Researcher: The binder covers a mix of loops and strands on a Streptococcus protein containing a peptidase S24/S26A/S26B/S26C domain, where aromatic rings and prolines lie among charged side chains.

The target sequence is MSKEIREKDHRKQIVKQDKRPTKRVSIYAKADAQGFELSEVPVDCLDYPVPIPVHDIAFKVVGDSLQPSFFDDEVIFVIKDSILRTGDICIVQLKCQYHVMKVSQNRDNGDILLNSLNSSKVPNTLSEKDDFTIFGKVVLM

The starting minibinder, 64 residues long, is NRIYLKYEFFKALNKARPYFESDPRLFALAREVSARLKQGDIEGAREYLRLFRRRLERVREAAQ

Co-folded model of the target and the binder:
């Protein structure tokens, strides 16, 4: 007897199923620590449990290279036009690729630094001298 | 069911992240859950998720 499929058993009884509210989320990139590209159209679409944070765009983590901060198959929600503070995680554009990085501040001179979430990957650190653009801020849940 | 299990794992991850640096066992358990989910080993994932949650509760209680 199939416990999950009840389509043919309408007459027997109503069995309460664990249904958690979900909403469709479109995914525009598959993110890792090595760098990734943004797609103009969704590369995936999934049902995500509510509540969903306010966001402009969402990415899905692929693989383990963003551990321990993010695990495989997690969704990264991003807001554009946000003020960044030390400890925030952001998405930066470096040439044609995007990277997940953490905001810190050089204690000696006050410069803003961006650090890779995986210290064995390049670029490991970006400073104000490097040619990058802040794409958005990751919403931490 | 894999969808609910993954959701429960991600929800627990949101609470666990602050402790991964200071508690390598907690991190190792999270990696086991993730590995089992990738393999399609639902029963293994469920068992490791149970262990992960239990460790997380103890770590959080110790931190007050």
């Amino acid at each position: 007897m199939s416990k999950e499929i009840r389509e043919k058993d309408h007459r027997k009884q109503i069995v309460k199923q664990d249904k958690r509210p979900t909403k469709r989320v479109s995914i525009y990139a598959k993110a890792d620590a090595q760098g990734f590209e943004l797609s103009e159209v969704p590369v995936d679409c999934l049902d995500y449990p509510v509540p969903i944070p306010v966001h402009d765009i969402a990415f899905k983590v692929v693989g383990d290279s963003l551990q321990p901060s993010f695990f495989d198959d997690e969704v990264i929600f991003v807001i554009k036009d946000s003020i960044l503070r030390t400890g925030d995680i952001c998405i930066v554009q470096l040439k044609c690729q995007y990277h997940v990085m953490k905001v810190s501040q050089n204690r000696d001179n006050g410069d803003i630094l961006l650090n890779s979430l995986n210290s064995s990957k390049v670029p490991n650190t970006l400073s104000e001298k490097d040619d990058f653009t802040i794409f958005g801020k990751v919403v931490l849940m | 069911n894999r969808i609910y299990l993954k959701y429960e794992f991600f929800k627990a991850l949101n609470k666990a992240r602050p402790y991964f640096e200071s508690d390598p066992r907690l991190f190792a358990l999270a990696r086991e859950v993730s590995a089992r989910l990738k393999q399609g080993d639902i029963e293994g994932a469920r068992e490791y998720l149970r262990l992960f949650r239990r460790r997380l509760e103890r770590v959080r209680e110790a931190a007050q």

Modeller: All structures and binding effects here are computed, not measured. The binder docks through its first two helices and is our initial incumbent, the best design so far.

Researcher: What about Tyr4Phe + Leu13Ala + Phe27Leu? Binder Tyr4 hydrogen-bonds to target Asp18's backbone, Leu13 touches target Phe71 and Glu74, and Phe27 meets target Gln67, Pro68 and Phe71.

Modeller: Predicted affinity decreases sharply. Phe4 loses the hydrogen bond but adds target Thr22 and Pro49, Ala13 keeps only Phe71, and Leu27 scarcely reaches its partners. Thinner packing around Phe71 may be responsible.

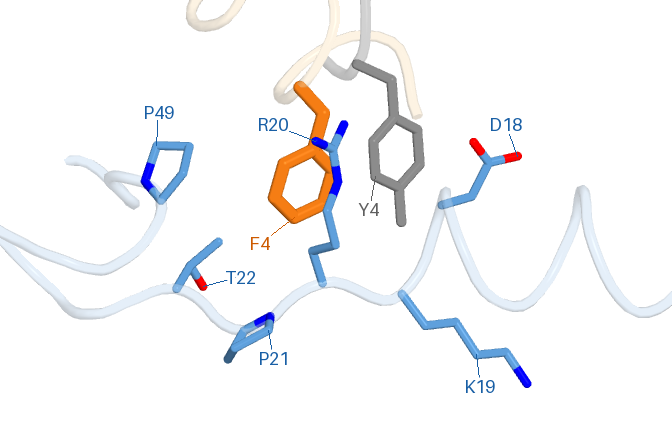
Tyr4Phe beside target Asp18, Arg20, Thr22 and Pro49, with the old side chain gray, the new orange and the target blue. Dashes in these pictures mark polar contacts in a single prediction; the discussion ignores those that don't recur across predictions.

Researcher: And Ile3Ala + Phe10Tyr + Arg31Lys? Ile3 has no steady partner, Phe10 lies against target Asp73 and Glu74, and Arg31 against target Phe71.

Modeller: This candidate comes out far behind in the prediction, with no reliable docking. The added hydroxyl might fit poorly, but the changes cannot be separated.

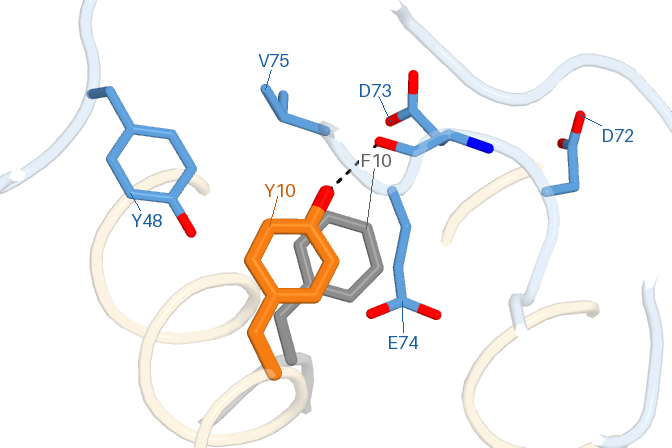
Phe10Tyr near target Tyr48, Asp73 and Glu74.

Researcher: Tyr4Glu + Glu8Trp + Arg17Tyr? Tyr4 touches target Asp18 and Arg20, Glu8 pairs with that arginine, and Arg17 engages target Ser69's backbone and Glu74.

Modeller: The calculation strongly disfavors it, and its placement is uncertain. Neither aromatic replacement can form a salt bridge, and Glu4 may repel Asp18.

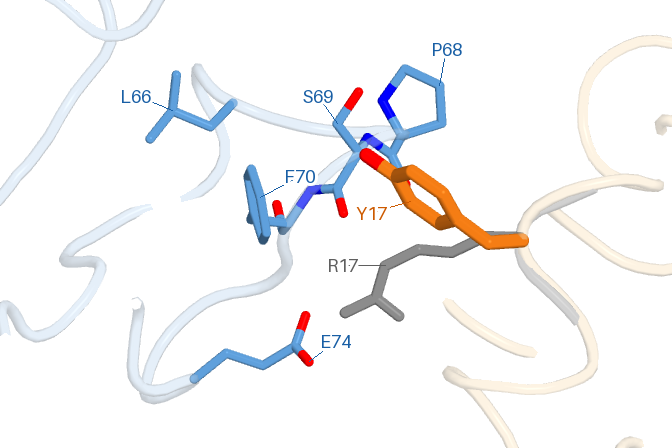
Arg17Tyr overlaid on the incumbent's pose, near target Ser69 and Glu74.

Researcher: Tyr7Val + Glu8Trp + Lys38Tyr? Tyr7 rests on target Arg20 and Pro49, while Glu8 and Lys38 form salt bridges with target Arg20 and Asp64.

Modeller: It is predicted to impair binding greatly. Val7 retains only Pro49, while Trp8 and Tyr38 just graze the target. Lost charge pairing and reduced packing could both contribute.

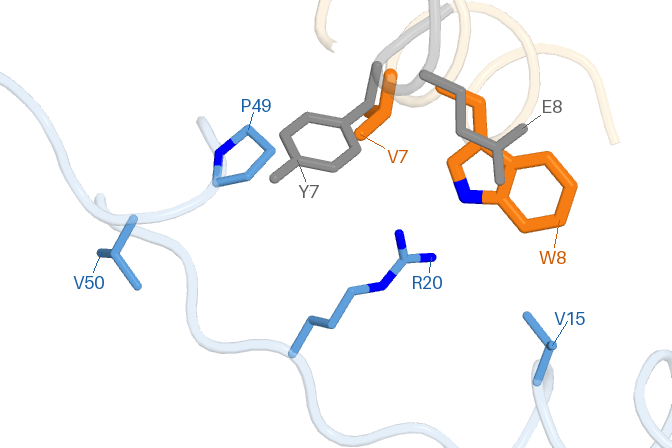
Tyr7Val + Glu8Trp near target Arg20 and Pro49.

Researcher: Tyr4Trp + Phe10Lys + Ser34Phe? Tyr4 meets target Asp18 and Arg20, Phe10 target Asp73 and Glu74, and Ser34 target Phe71.

Modeller: Predicted affinity falls steeply, and no dependable pose emerges. Lysine seems suited to acidic neighbours, but may not replace a ring's packing; the larger residues could also crowd the interface.

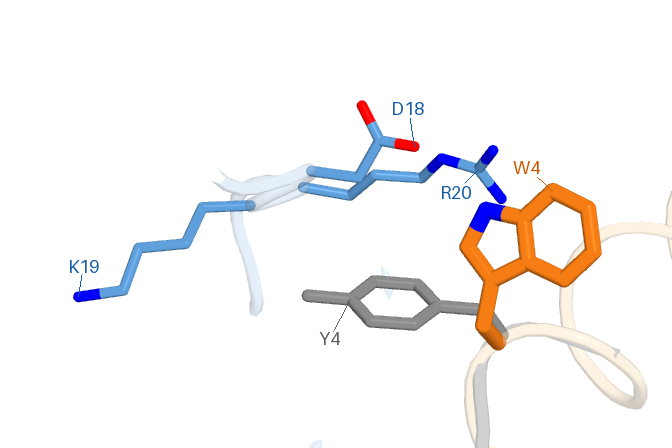
Tyr4Trp overlaid on the incumbent's pose, near target Asp18 and Arg20.

Researcher: Glu8Ile + Ala30Leu + Arg31Tyr? Glu8 pairs with target Arg20; the others, in helix 2, contact target Phe71.

Modeller: It is heavily disfavored by the calculation, with docking unresolved. Perhaps the space around Phe71 cannot take the extra bulk.

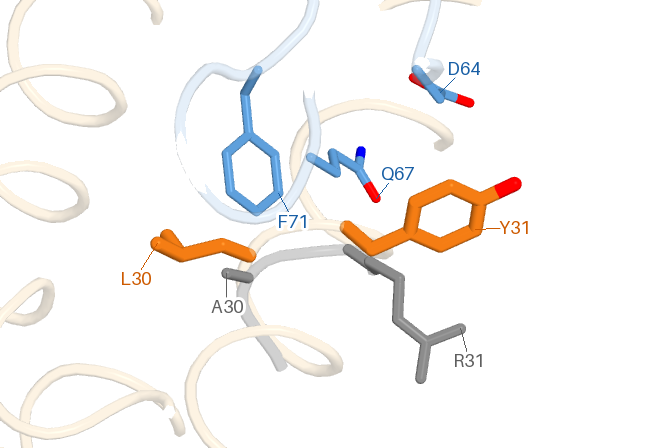
Ala30Leu + Arg31Tyr overlaid on the incumbent's pose, near target Gln67 and Phe71.

Researcher: Phe10Asn + Arg17Ala + Arg31Phe? Phe10 and Arg17 share target Glu74, and Arg31 leans on target Phe71.

Modeller: The prediction puts it far behind, without a trustworthy arrangement. Removing both ring and positive charge plausibly leaves Glu74 poorly held.

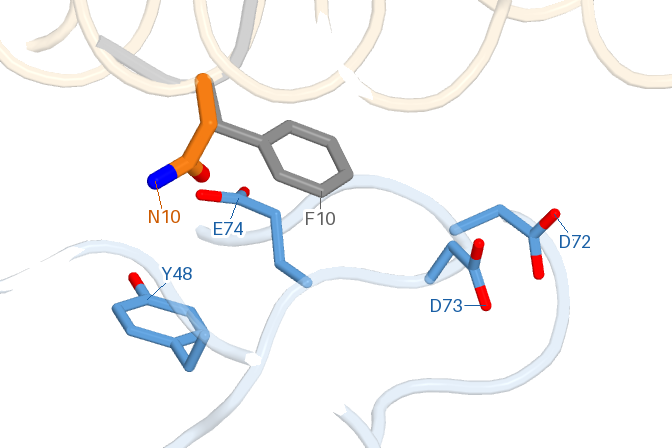
Phe10Asn overlaid on the incumbent's pose, near target Asp73 and Glu74.

Researcher: Phe10Leu + Arg17His + Phe27Gly? The first two residues meet target Glu74, and Phe27 covers target Pro68 and Phe71.

Modeller: Predicted affinity decreases greatly, and the binder has no clear position. Histidine lacks arginine's reach and dependable charge, while glycine removes packing and may loosen helix 2.

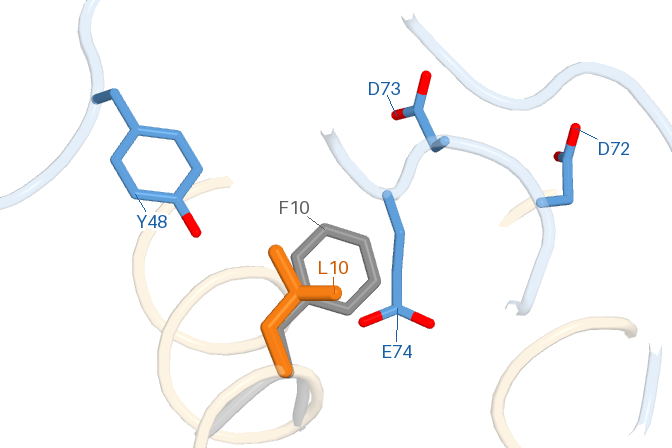
Phe10Leu overlaid on the incumbent's pose, near target Asp73 and Glu74.

Researcher: Glu8Ile + Phe10Tyr + Leu13Phe? Glu8 pairs with target Arg20, Phe10 touches target Asp73 and Glu74, and Leu13 target Phe71 and Glu74.

Modeller: This is predicted to impair binding severely, again leaving the pose uncertain. Enlarging residues on neighbouring helical turns might overfill their shared space.

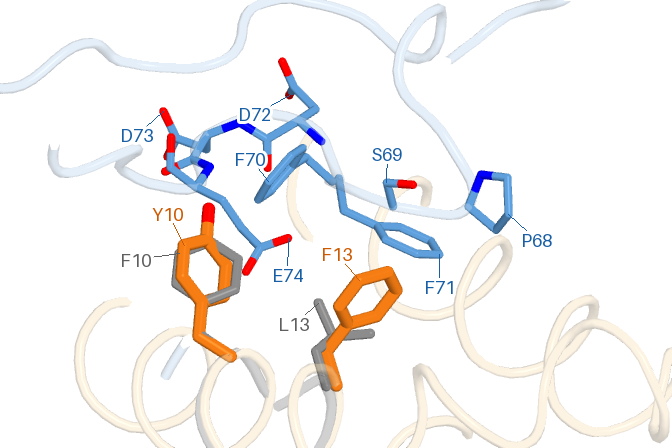
Phe10Tyr + Leu13Phe overlaid on the incumbent's pose, near target Phe71, Asp73 and Glu74.

Researcher: Arg2Glu + Tyr4Phe + Asn14Arg? Arg2 has no steady partner, Tyr4 contacts target Asp18 and Arg20, and Asn14 touches target Met141.

Modeller: It comes out ahead in the prediction and becomes the incumbent, carrying all three changes forward. Phe4 trades its hydrogen bond for packing on target Thr22 and Pro49, Arg14 hydrogen-bonds to Met141's backbone, and Glu2 stays free. Broader packing and arginine's reach may both help.

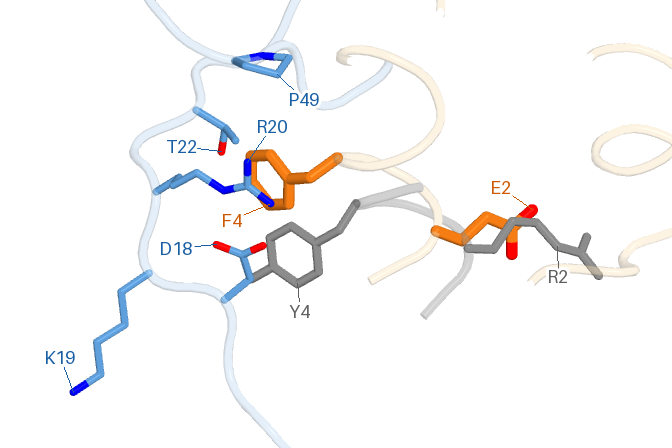
Arg2Glu + Tyr4Phe near target Asp18, Arg20, Thr22 and Pro49.

Researcher: Leu13Ala + Lys15Leu + Arg54Glu? Leu13 now touches only target Phe71; Lys15 and helix 3's Arg54 have no steady target contact.

Modeller: Predicted affinity increases, making this the incumbent with all three changes kept. Ala13 still meets Phe71. Binder Arg14 gains a salt bridge to target Glu74, possibly given room by alanine, though binder Glu8 loses its own to target Arg20. With Phe4 and Ala13 both accepted, Phe27Leu becomes the likeliest culprit in the first candidate.

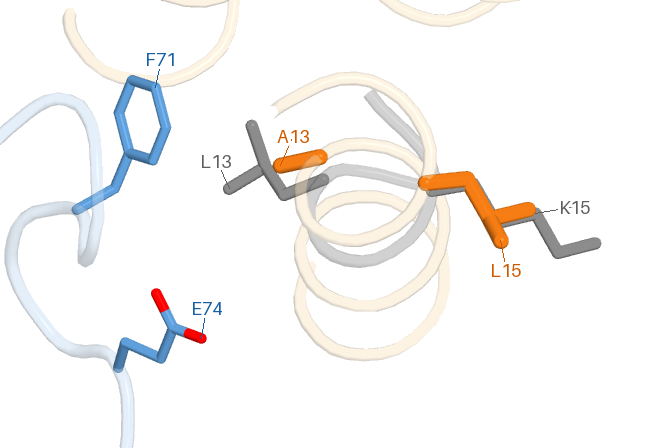
Leu13Ala + Lys15Leu with target Phe71 and Glu74.

Researcher: Tyr7His + Arg14Gln + Phe27His? Tyr7 now lies on target Tyr48 and Pro49, Arg14 on target Glu74 and Met141, and Phe27 on target Pro68 and Phe71.

Modeller: The calculation strongly disfavors it and yields no convincing pose. Smaller, polar rings probably suit these hydrophobic patches poorly, and glutamine cannot form the salt bridge.

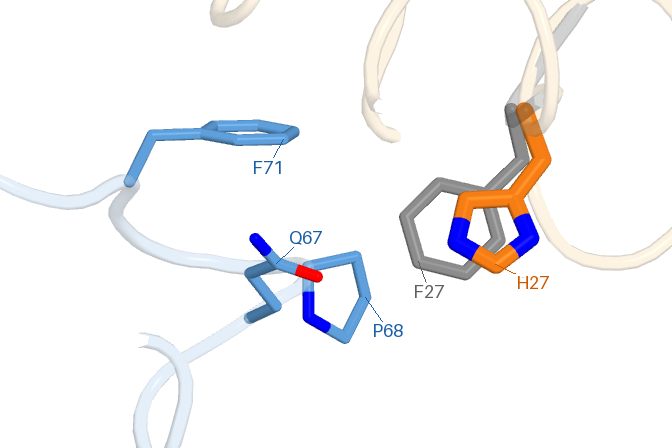
Phe27His overlaid on the incumbent's pose, near target Pro68 and Phe71.

Researcher: Ile3Val + Arg14Tyr + Arg17Trp? Ile3 now touches target Pro49, both arginines pair with target Glu74, and Arg17 hydrogen-bonds to the target backbone at Pro68 and Ser69.

Modeller: It trails far behind in the prediction, with no settled docking. Aromatic side chains presumably cannot replace that charged network.

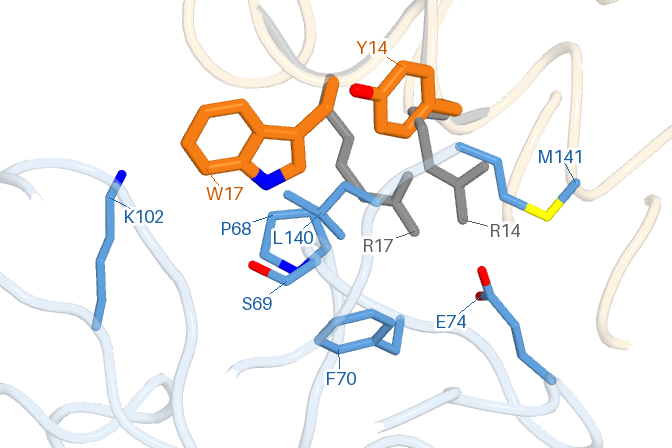
Arg14Tyr + Arg17Trp overlaid on the incumbent's pose, near target Ser69, Glu74 and Met141.

Researcher: Lys6Ser + Tyr7Phe + Arg14Ser? Lys6 and Arg14 pair with target Asp73 and Glu74, and Tyr7 contacts target Tyr48 and Pro49.

Modeller: Predicted affinity drops markedly. Phe7 preserves the packing, but neither serine holds a contact, and binder Lys38 loses target Asp64. The missing salt bridges seem the likelier cause.

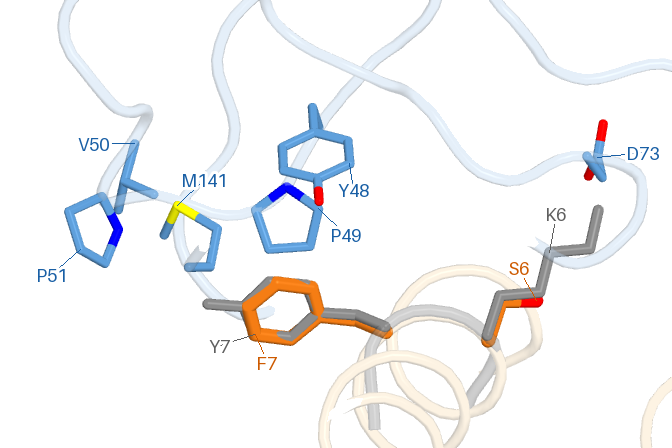
Lys6Ser + Tyr7Phe near target Tyr48, Pro49 and Asp73.

Researcher: Leu15Ile + Asp23Asn + Glu47Asp? These binder residues, in helix 1, a loop and helix 3, have no steady target partners.

Modeller: The candidate is predicted to impair binding. The replacements make no steady contacts either, so the interface does not explain it. Isoleucine and aspartate do favor helices less than the residues they replace.

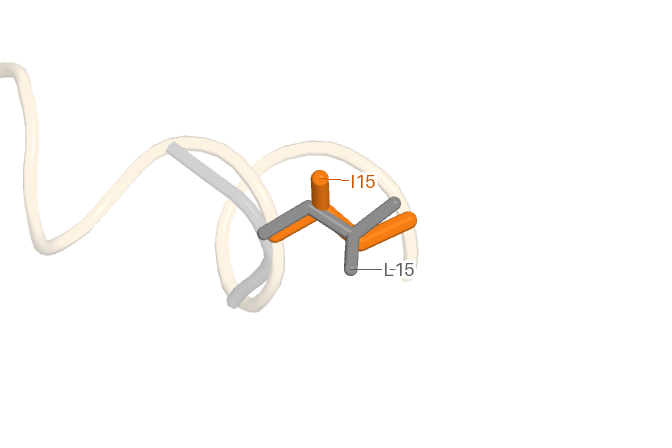
Leu15Ile, with no target residue close enough to draw.

Researcher: Ile3Leu + Phe20Glu + Ser34Leu? Ile3 meets target Pro49, Phe20 covers target Pro68 and Phe71, and Ser34 only brushes that loop.

Modeller: It is strongly disfavored by the calculation. Leu3 shifts to target Asp47 and Leu34 reaches Phe71, but Glu20 keeps only Pro68, and binder Lys38 swaps target Asp64 for Asp72. Charge on the hydrophobic patch is probably costly.

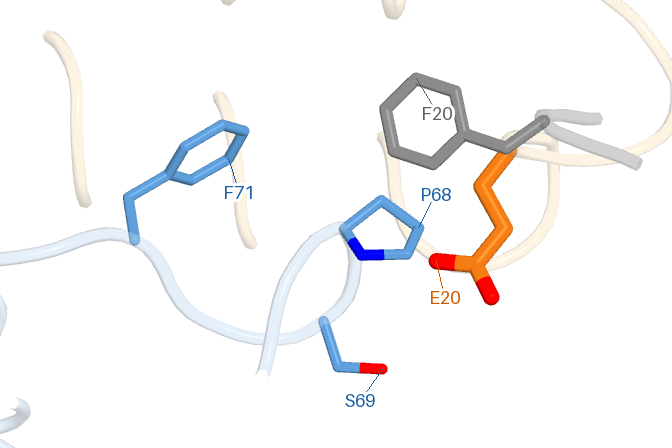
Phe20Glu near target Pro68 and Phe71.

Researcher: Asn1Tyr + Phe9Leu + Phe10Leu? Asn1 skims target Asp18 and Arg20, Phe9 now touches target Phe71, and Phe10 target Asp73 and Glu74.

Modeller: Predicted affinity decreases substantially, and the pose is unreliable. Leucine remains hydrophobic but may not reproduce the rings' flat surfaces.

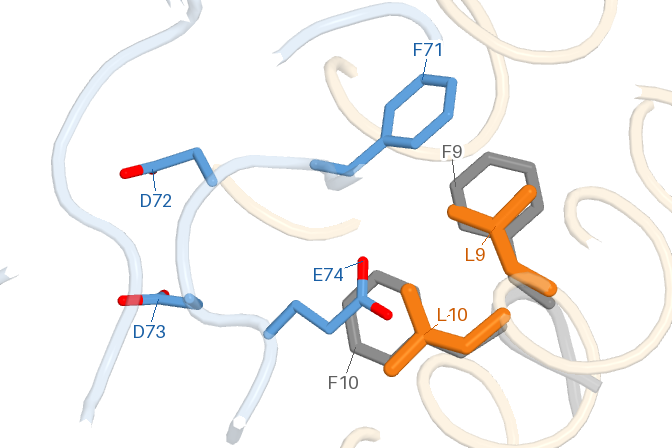
Phe9Leu + Phe10Leu near target Phe71, Asp73 and Glu74.

Researcher: Asn1Leu + Phe10Met + Phe27Asn? Asn1 grazes target Asp18 and Arg20, Phe10 lies on target Asp73 and Glu74, and Phe27 on target Pro68 and Phe71.

Modeller: It comes out far behind in the prediction, with placement undetermined. Flexible methionine and polar asparagine are likely poor substitutes for rigid rings.

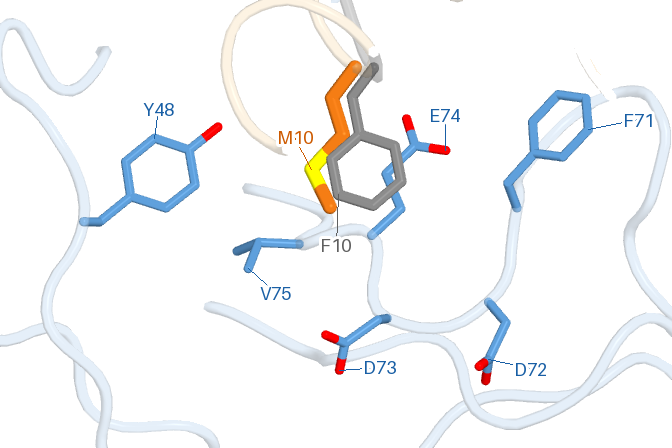
Phe10Met near target Tyr48, Asp73 and Glu74.

Researcher: Which design is best overall?

Modeller: The incumbent, carrying Arg2Glu + Tyr4Phe + Leu13Ala + Asn14Arg + Lys15Leu + Arg54Glu. Its interface is confidently modelled, and its predicted binding far exceeds the starting design's.

Its sequence is NEIFLKYEFFKAARLARPYFESDPRLFALAREVSARLKQGDIEGAREYLRLFRERLERVREAAQ

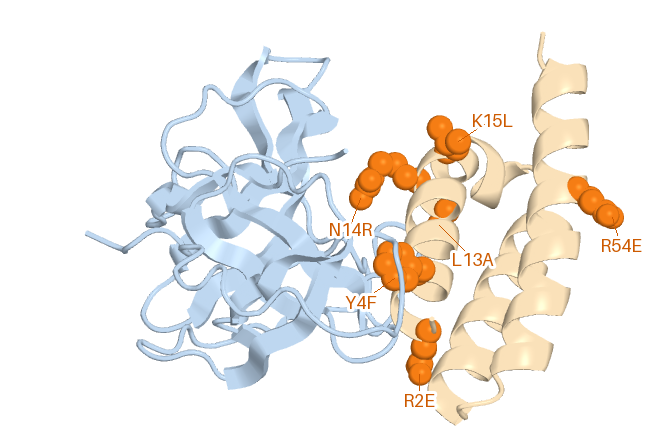
The final complex, target pale blue and binder pale orange, with side chains that differ from the start as orange spheres.

Researcher: What does this target want from a binder?

Modeller: The predictions favor hydrophobic cover on target Phe71 from binder Phe9, Phe20 and Phe27, the last two also covering Pro68, with small alanines at binder positions 13 and 30. Binder Ile3, Phe4 and Tyr7 supply similar packing around target Pro49.

The acidic residues favor long, positive partners: binder Lys6 for target Asp73, Arg14 and Arg17 for Glu74, and Lys38 for Asp64. Binder Phe10 looks worth keeping against Asp73 and Glu74, since every candidate replacing it loses a reliable pose.

Because changes always come in groups, individual roles remain inferences. Still, the predictions argue against crowding target Phe71, shrinking the binder's interface rings or making them polar, and removing the positive charges facing target Asp73 and Glu74.